# Mutating a nanobody against a thioredoxin family protein

The starting design is a nanobody that sits against loops and helices of a thioredoxin family protein from Bacillota, using its three CDR loops and part of its framework. All structures and binding effects here are computed, not measured.

Target: MNIIDSNEVVKKLINNNKMVLVYFGSKTCGVCSAMKPKVEEVLKIYPKIRSIQVDVEKSMQVSATYDIFTIPAILVFIEGKETIREARYISMQDIERKISRYYDLIFE

Starting nanobody: QWQLVESGGGLVQAGGSLRLSCTASGFFYHVNLMGWYRQTAGNEREWVALISLEDSISYADSVKGRFTISRDNAKNTVYLQMNSLKPEDTAVYYCTALGRNMSGDGEMMYWGQGTPVTVSS

The predicted pose of the binder on its target:
Amino acid sequence: MNIIDSNEVVKKLINNNKMVLVYFGSKTCGVCSAMKPKVEEVLKIYPKIRSIQVDVEKSMQVSATYDIFTIPAILVFIEGKETIREARYISMQDIERKISRYYDLIFE
Amino acid sequence: QWQLVESGGGLVQAGGSLRLSCTASGFFYHVNLMGWYRQTAGNEREWVALISLEDSISYADSVKGRFTISRDNAKNTVYLQMNSLKPEDTAVYYCTALGRNMSGDGEMMYWGQGTPVTVSS
Repeated sequence: MNIIDSNEVVKKLINNNKMVLVYFGSKTCGVCSAMKPKVEEVLKIYPKIRSIQVDVEKSMQVSATYDIFTIPAILVFIEGKETIREARYISMQDIERKISRYYDLIFE
Repeated sequence: QWQLVESGGGLVQAGGSLRLSCTASGFFYHVNLMGWYRQTAGNEREWVALISLEDSISYADSVKGRFTISRDNAKNTVYLQMNSLKPEDTAVYYCTALGRNMSGDGEMMYWGQGTPVTVSS
């Protein structure tokens, strides 16, 4: 996942792609480091999803704009609209189930 | 145990200035992000200014050019200098810092008690 540090770039990606996943974390967050590989494994199954990561300590305006108050956090946008927001009790099984359903609807 | 303590709020005339401060007490080793949000009655908190330990600074568009955030790492204190204040800046201002979640599930933003700012016309 490419690291993005600009609100303009994030907004452009969200609006110009059918399905976008944004992962929020930081380098000093151990849980974030453990979860990121699990998200990347899910993304291999869904290659049409555009994915990016945001470091909340380096790109503070991005996390503030999208109301990220806990990390790790995962946002998924469908045709420009925030549709999935997972934080606190993140279940990769639940996220993948939701992603799979939207992916089939959007790309079938 | 740690907490955030704000000060410096109050009543000021439009065009005036205020300086808010917030001190983190307790253990905040590696507090890499601090800053300020504000909340008007009936609305959600909105971002004002954030600063990282590496001196990255971000401002909301509505305050850019008028507000300045800075920090004193020796005192674990963040400051917000608010100049050219407008009636729409009236809000409760909350200090925030990113810290470890006590449940161990990552990190979360912690909040001060809030300090009221009233800008009269």

Numbering is sequential along each chain, and residues are the nanobody's unless marked as the target's. In CDR3, E107 and M109 pair their backbones with target I71 and F69. Y37 and W111 also rest on target F69, while L33, L50 and S52 gather around target M60.

## 1. E107Y

Besides pairing backbones, E107 touches target C29 and I71, near the like-charged target E57. True or false: E107Y strengthens predicted binding?

Prediction: False; binding gets far weaker.

No reliable pose emerges, perhaps because the ring is too bulky here. The starting design remains the running best.

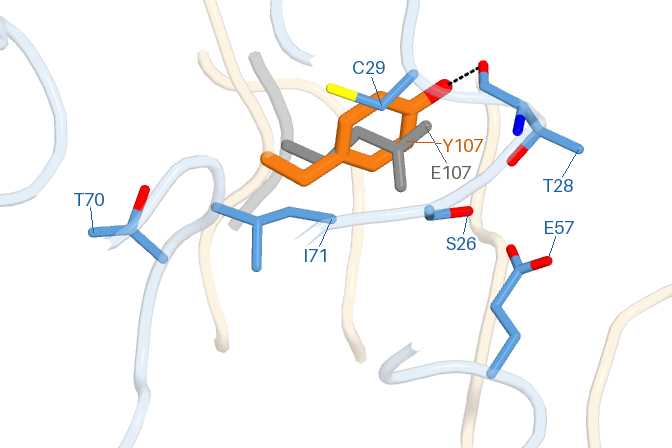
E107Y near target C29, E57 and I71, with the old side chain gray, the new one orange and target residues blue. The close-ups each come from a single predicted structure, whose polar contacts are dashed; the description keeps to bonds found in a majority of the models.

## 2. I57A/M108I

I57 grazes target M60, and M108 rests on target T70. Is modelled binding lower or higher after I57A/M108I?

Prediction: Higher.

I108 reaches target R88 as well as T70. L33 gains contact with target E57, and R100 hydrogen-bonds to the target T28 backbone. Broader packing may help, though neither mutation is isolated. Both carry forward.

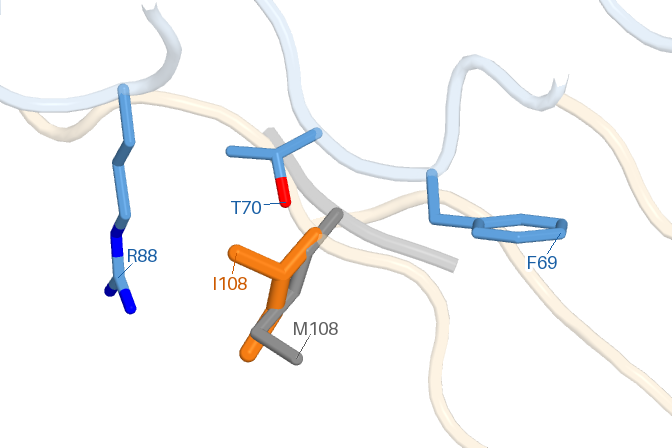
M108I beside target F69, T70 and R88.

## 3. S52N

S52, in CDR2, now only brushes target E57 and M60. Does the S52N variant lose predicted affinity?

Prediction: No, it gains affinity.

N52 hydrogen-bonds to the backbone of target E57 and packs against target M60, so the longer amide probably bridges a gap. D105 meets target V31, although the new L33 and R100 contacts disappear. S52N is kept.

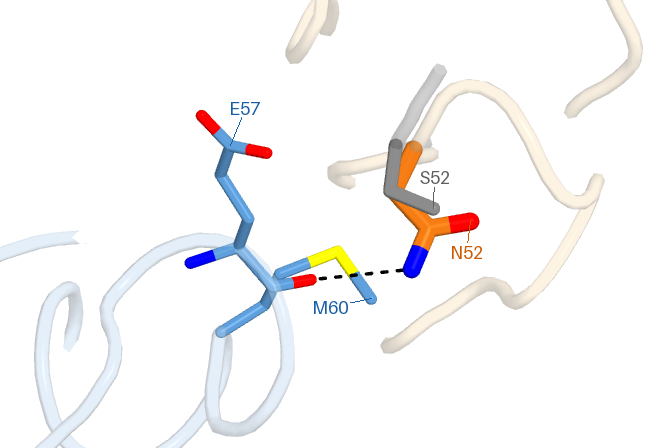
S52N beside target E57 and M60.

## 4. E107K/M109V

E107 and M109 hold target I71 and F69 through both backbone bonds and packing. What's the computed verdict on E107K/M109V?

Prediction: Unfavourable, with much weaker binding.

Lysine might seem suited to nearby target E57, yet the nanobody finds no dependable placement, leaving the cause unclear. Both mutations are dropped.

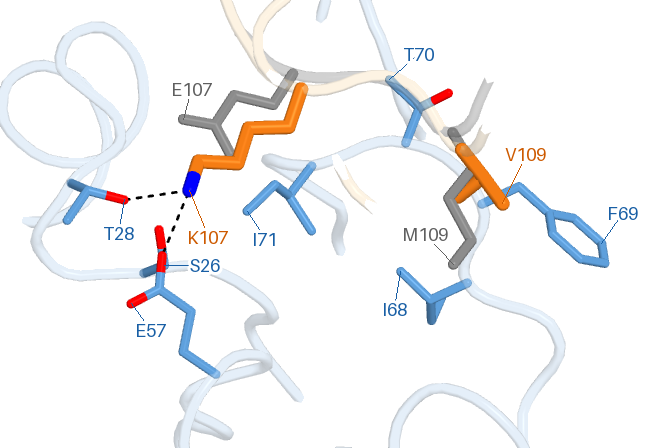
E107K/M109V near target E57, F69 and I71.

## 5. L50I/A57K

In CDR2, L50 presses on target M60, which A57 only skims. Is L50I/A57K expected to hold the target more firmly than the running best does?

Prediction: No, far less firmly.

The pose becomes uncertain. Branching near the backbone at 50, or a long charged neighbour, could disturb packing around the methionine. Neither mutation stays.

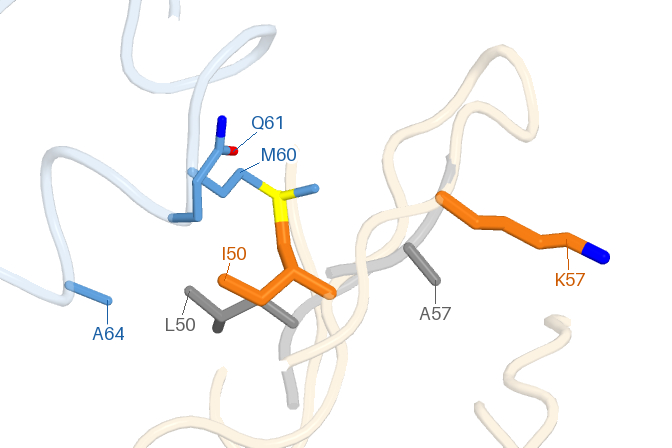
L50I/A57K near target M60, Q61 and A64.

## 6. N52W/D105Y

N52 bonds to the target E57 backbone and touches target M60; D105, in CDR3, contacts target V31. True or false: N52W/D105Y strengthens modelled binding?

Prediction: False; binding weakens sharply.

No convincing complex forms. Losing the amide or adding large rings could each be responsible. The running best stands.

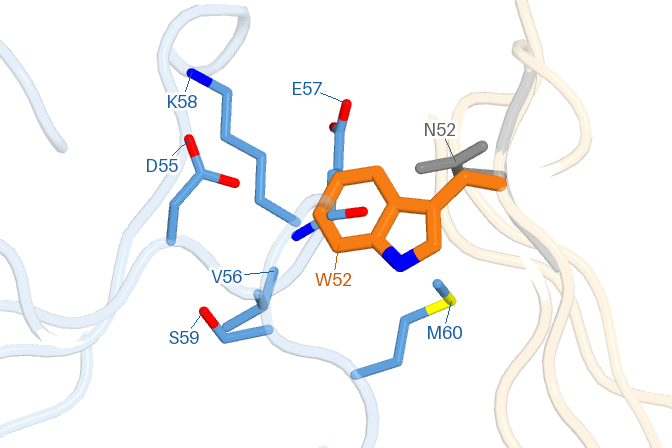
N52W laid onto the earlier design's pose, near target E57 and M60.

## 7. I51W/M109V

I51 hardly reaches target M60, while M109 grips target F69. Is predicted binding lower or higher after I51W/M109V?

Prediction: Lower.

V109 preserves the backbone bond and packing, but W51 makes no lasting contact and the nanobody shifts. Y37 moves from target F69 to M60, while N32 leaves target E57 and W47 leaves target Q61. That rearrangement may explain the loss. The pair is discarded.

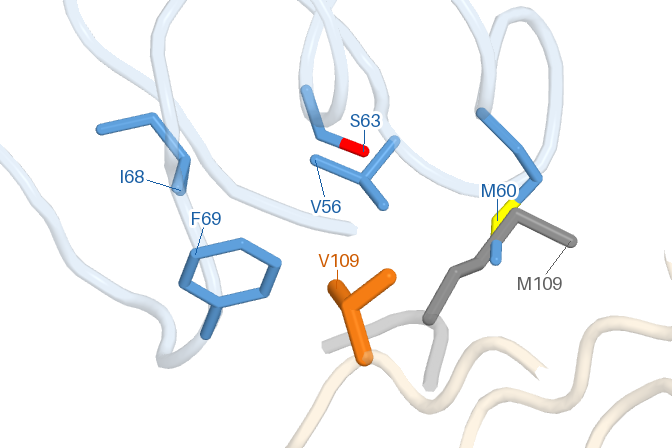
M109V near target M60, I68 and F69, with the old nanobody laid onto the new pose.

## 8. I51D/D105F

I51 lies at the fringe of target M60, and D105 leans on target V31. Does the I51D/D105F variant lose computed affinity?

Prediction: Yes, a great deal.

There is no trustworthy pose. Position 51 usually faces a nanobody's core, where charge is costly, but the ring at 105 could also be at fault. Neither is kept.

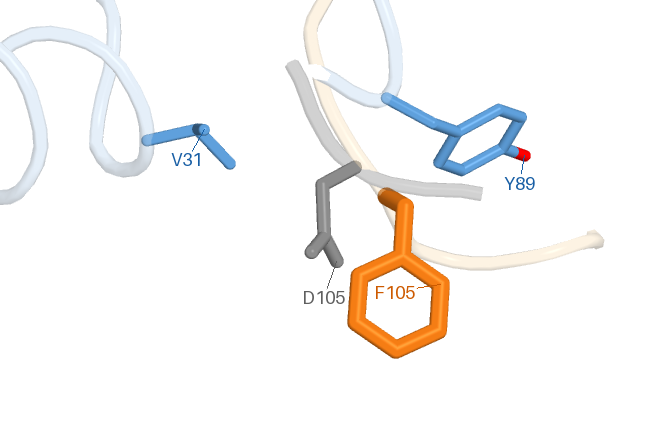
D105F beside target V31 and Y89.

## 9. S56V

S56, in CDR2, makes only glancing contact with target M60. What's the modelled verdict on S56V?

Prediction: Neutral. Binding is essentially unchanged.

V56 is equally peripheral, which probably leaves its extra hydrophobic surface unused. S56 stays.

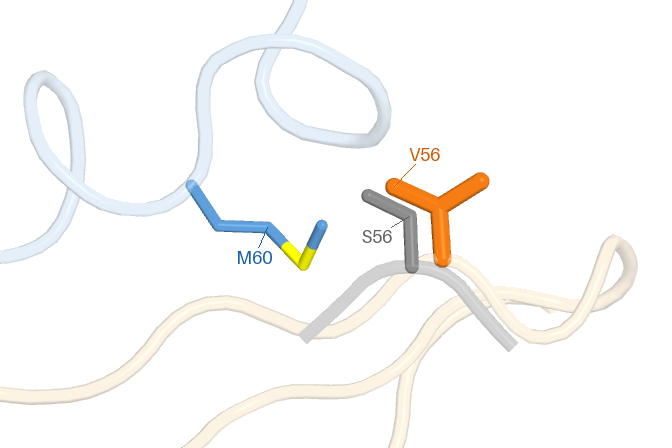
S56V near target M60.

## 10. E107V

E107 still lies against target C29 and I71, close to the negative target E57. Is E107V predicted to leave the target bound more firmly than the running best does?

Prediction: No, much less firmly.

The nanobody has no clear placement, so removing the charge is not enough. Valine's branching next to the backbone may fit poorly. E107 remains.

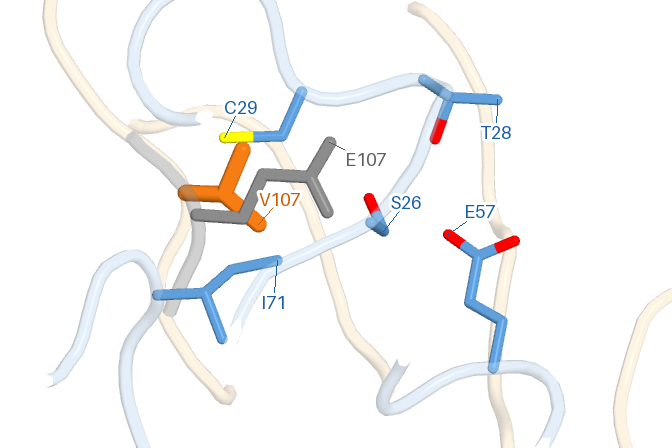
E107V laid onto the earlier design's pose, near target C29, E57 and I71.

## 11. N101D

N101, in CDR3, has no consistent partner on the target. True or false: N101D strengthens predicted binding?

Prediction: True, binding improves.

D101 forms a salt bridge with target R88, and I108 regains contact with that arginine. Aspartate is nearly the same shape as asparagine, so charge is the likely cause. N101D joins the running best.

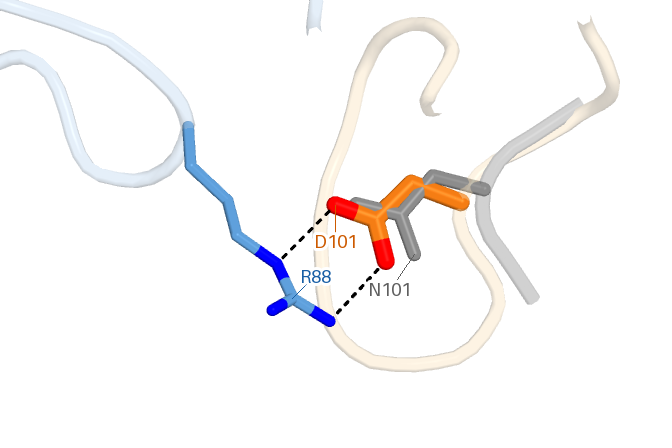
N101D beside target R88.

## 12. N52H/D105M

N52 hydrogen-bonds to the target E57 backbone, and D105 sits against target V31. Is computed binding lower or higher after N52H/D105M?

Prediction: Far lower.

H52 loses the hydrogen bond, and M105 settles on target Y89 instead. N32 parts from target T28 and E57, and Y37 trades target F69 for M60. These losses probably outweigh the new contacts, though either mutation could cause them. Both are dropped.

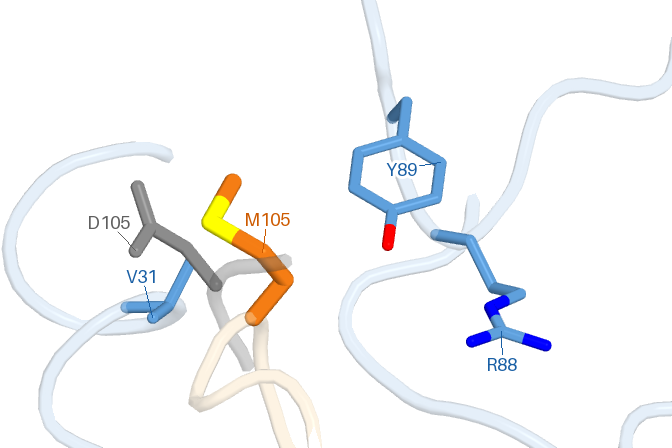
D105M near target V31, R88 and Y89.

## 13. N32P/S58A

N32, in CDR1, hydrogen-bonds to target T28 and E57; S58, in CDR2, touches target M60. Does the N32P/S58A variant lose modelled affinity?

Prediction: No, it gains affinity.

P32 gives up those bonds but still rests on target E57. A58 contacts target M60, now rejoined by N52, and framework E44 is no longer near the like-charged target D67. Proline may stiffen its loop, or alanine may suit the methionine better. Both carry forward.

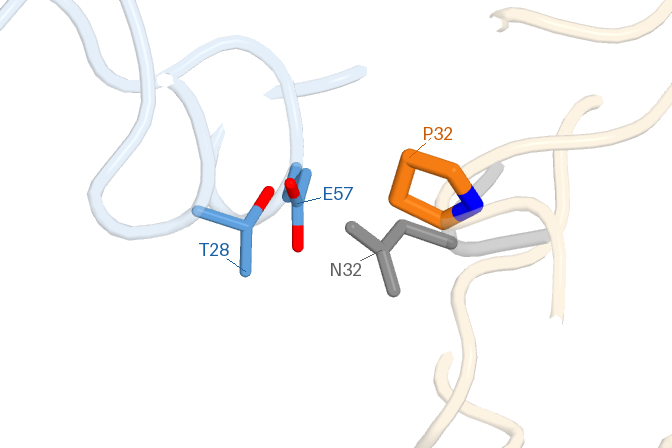
N32P beside target T28 and E57.

## 14. E107S/I108V

E107 contacts target C29 and I71, and I108 spans target T70 and R88. What's the predicted verdict on E107S/I108V?

Prediction: Neutral. Binding is about the same.

S107 keeps its hold on target I71 but not C29, and V108 makes only faint contact. Relief from charge repulsion and a new hydrogen bond from S103 to target Y89 may offset the thinner packing. The running best is unchanged.

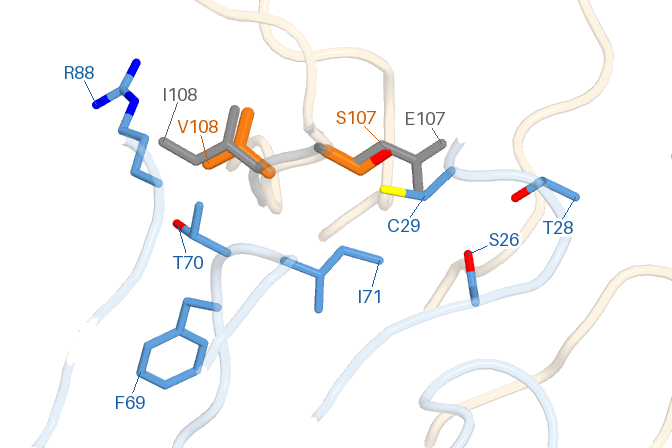
E107S/I108V near target C29, T70, I71 and R88.

## 15. G104T/E107L

G104, in CDR3, has no stable contact, while E107 packs against target C29 and I71 near target E57. Is G104T/E107L expected to hold the target more firmly than the running best does?

Prediction: Yes, more firmly.

T104 lies against target R88 and Y89. L107 retains glutamate's packing and backbone pairing, and adds a backbone hydrogen bond to target T70. Leucine branches farther out than valine and plausibly fills glutamate's space without its charge, though threonine may contribute too. Both are kept.

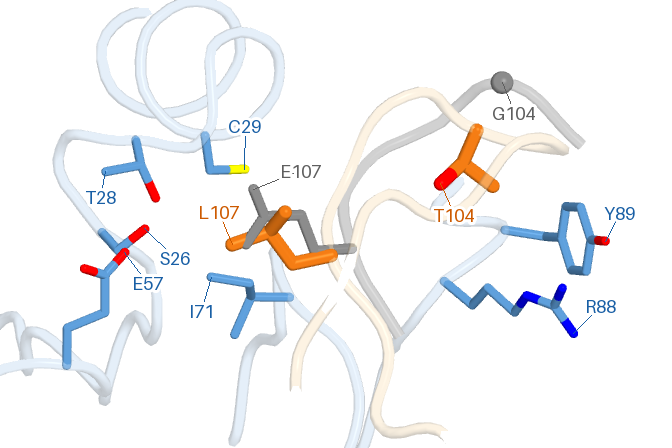
G104T/E107L near target C29, I71, R88 and Y89.

## 16. L50V

L50 nestles against target M60. True or false: L50V strengthens computed binding?

Prediction: False; binding gets weaker.

V50 still touches the methionine, but L107 loses target C29. The shorter side chain may subtly change how the nanobody is seated. L50 stays.

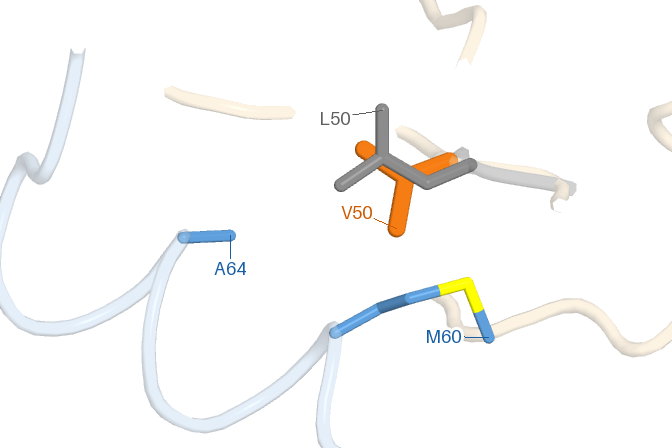
L50V beside target M60 and A64.

## What this target wants

The best design is design 15, predicted to bind far better than the start, with a confidently modelled interface. It carries N32P/S52N/I57A/S58A/N101D/G104T/E107L/M108I.

Final nanobody: QWQLVESGGGLVQAGGSLRLSCTASGFFYHVPLMGWYRQTAGNEREWVALINLEDSAAYADSVKGRFTISRDNAKNTVYLQMNSLKPEDTAVYYCTALGRDMSTDGLIMYWGQGTPVTVSS

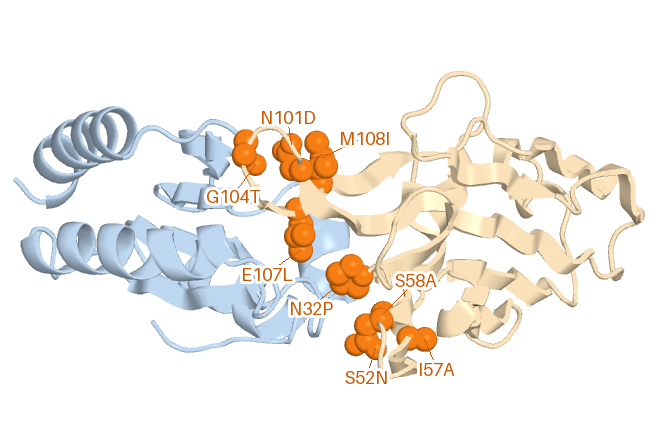
The final complex, with the target pale blue, the nanobody pale orange and side chains that differ from the start as orange spheres.

The predictions favour a CDR3 that pairs backbones with target F69 and I71 and carries hydrophobic side chains: L107 against target C29 and I71, I108 against target T70 and R88, and M109 joining Y37 and W111 on target F69. They also favour an acid at 101 for target R88, with the small polar S103 and T104 beside target Y89.

Around target M60, the preferred set is L33, L50 and A58, plus an asparagine at 52 to bond to the target E57 backbone. On the flanks, P32 meets target E57 and the ring of W47 covers target Q61 and A64.

The predictions argue against tyrosine or valine at 107 and valine at 50. Lysine at 57 or 107, isoleucine at 50, valine at 109, rings at 52, large hydrophobic residues at 105 and replacements for I51 also deserve caution, though each appears only alongside another mutation.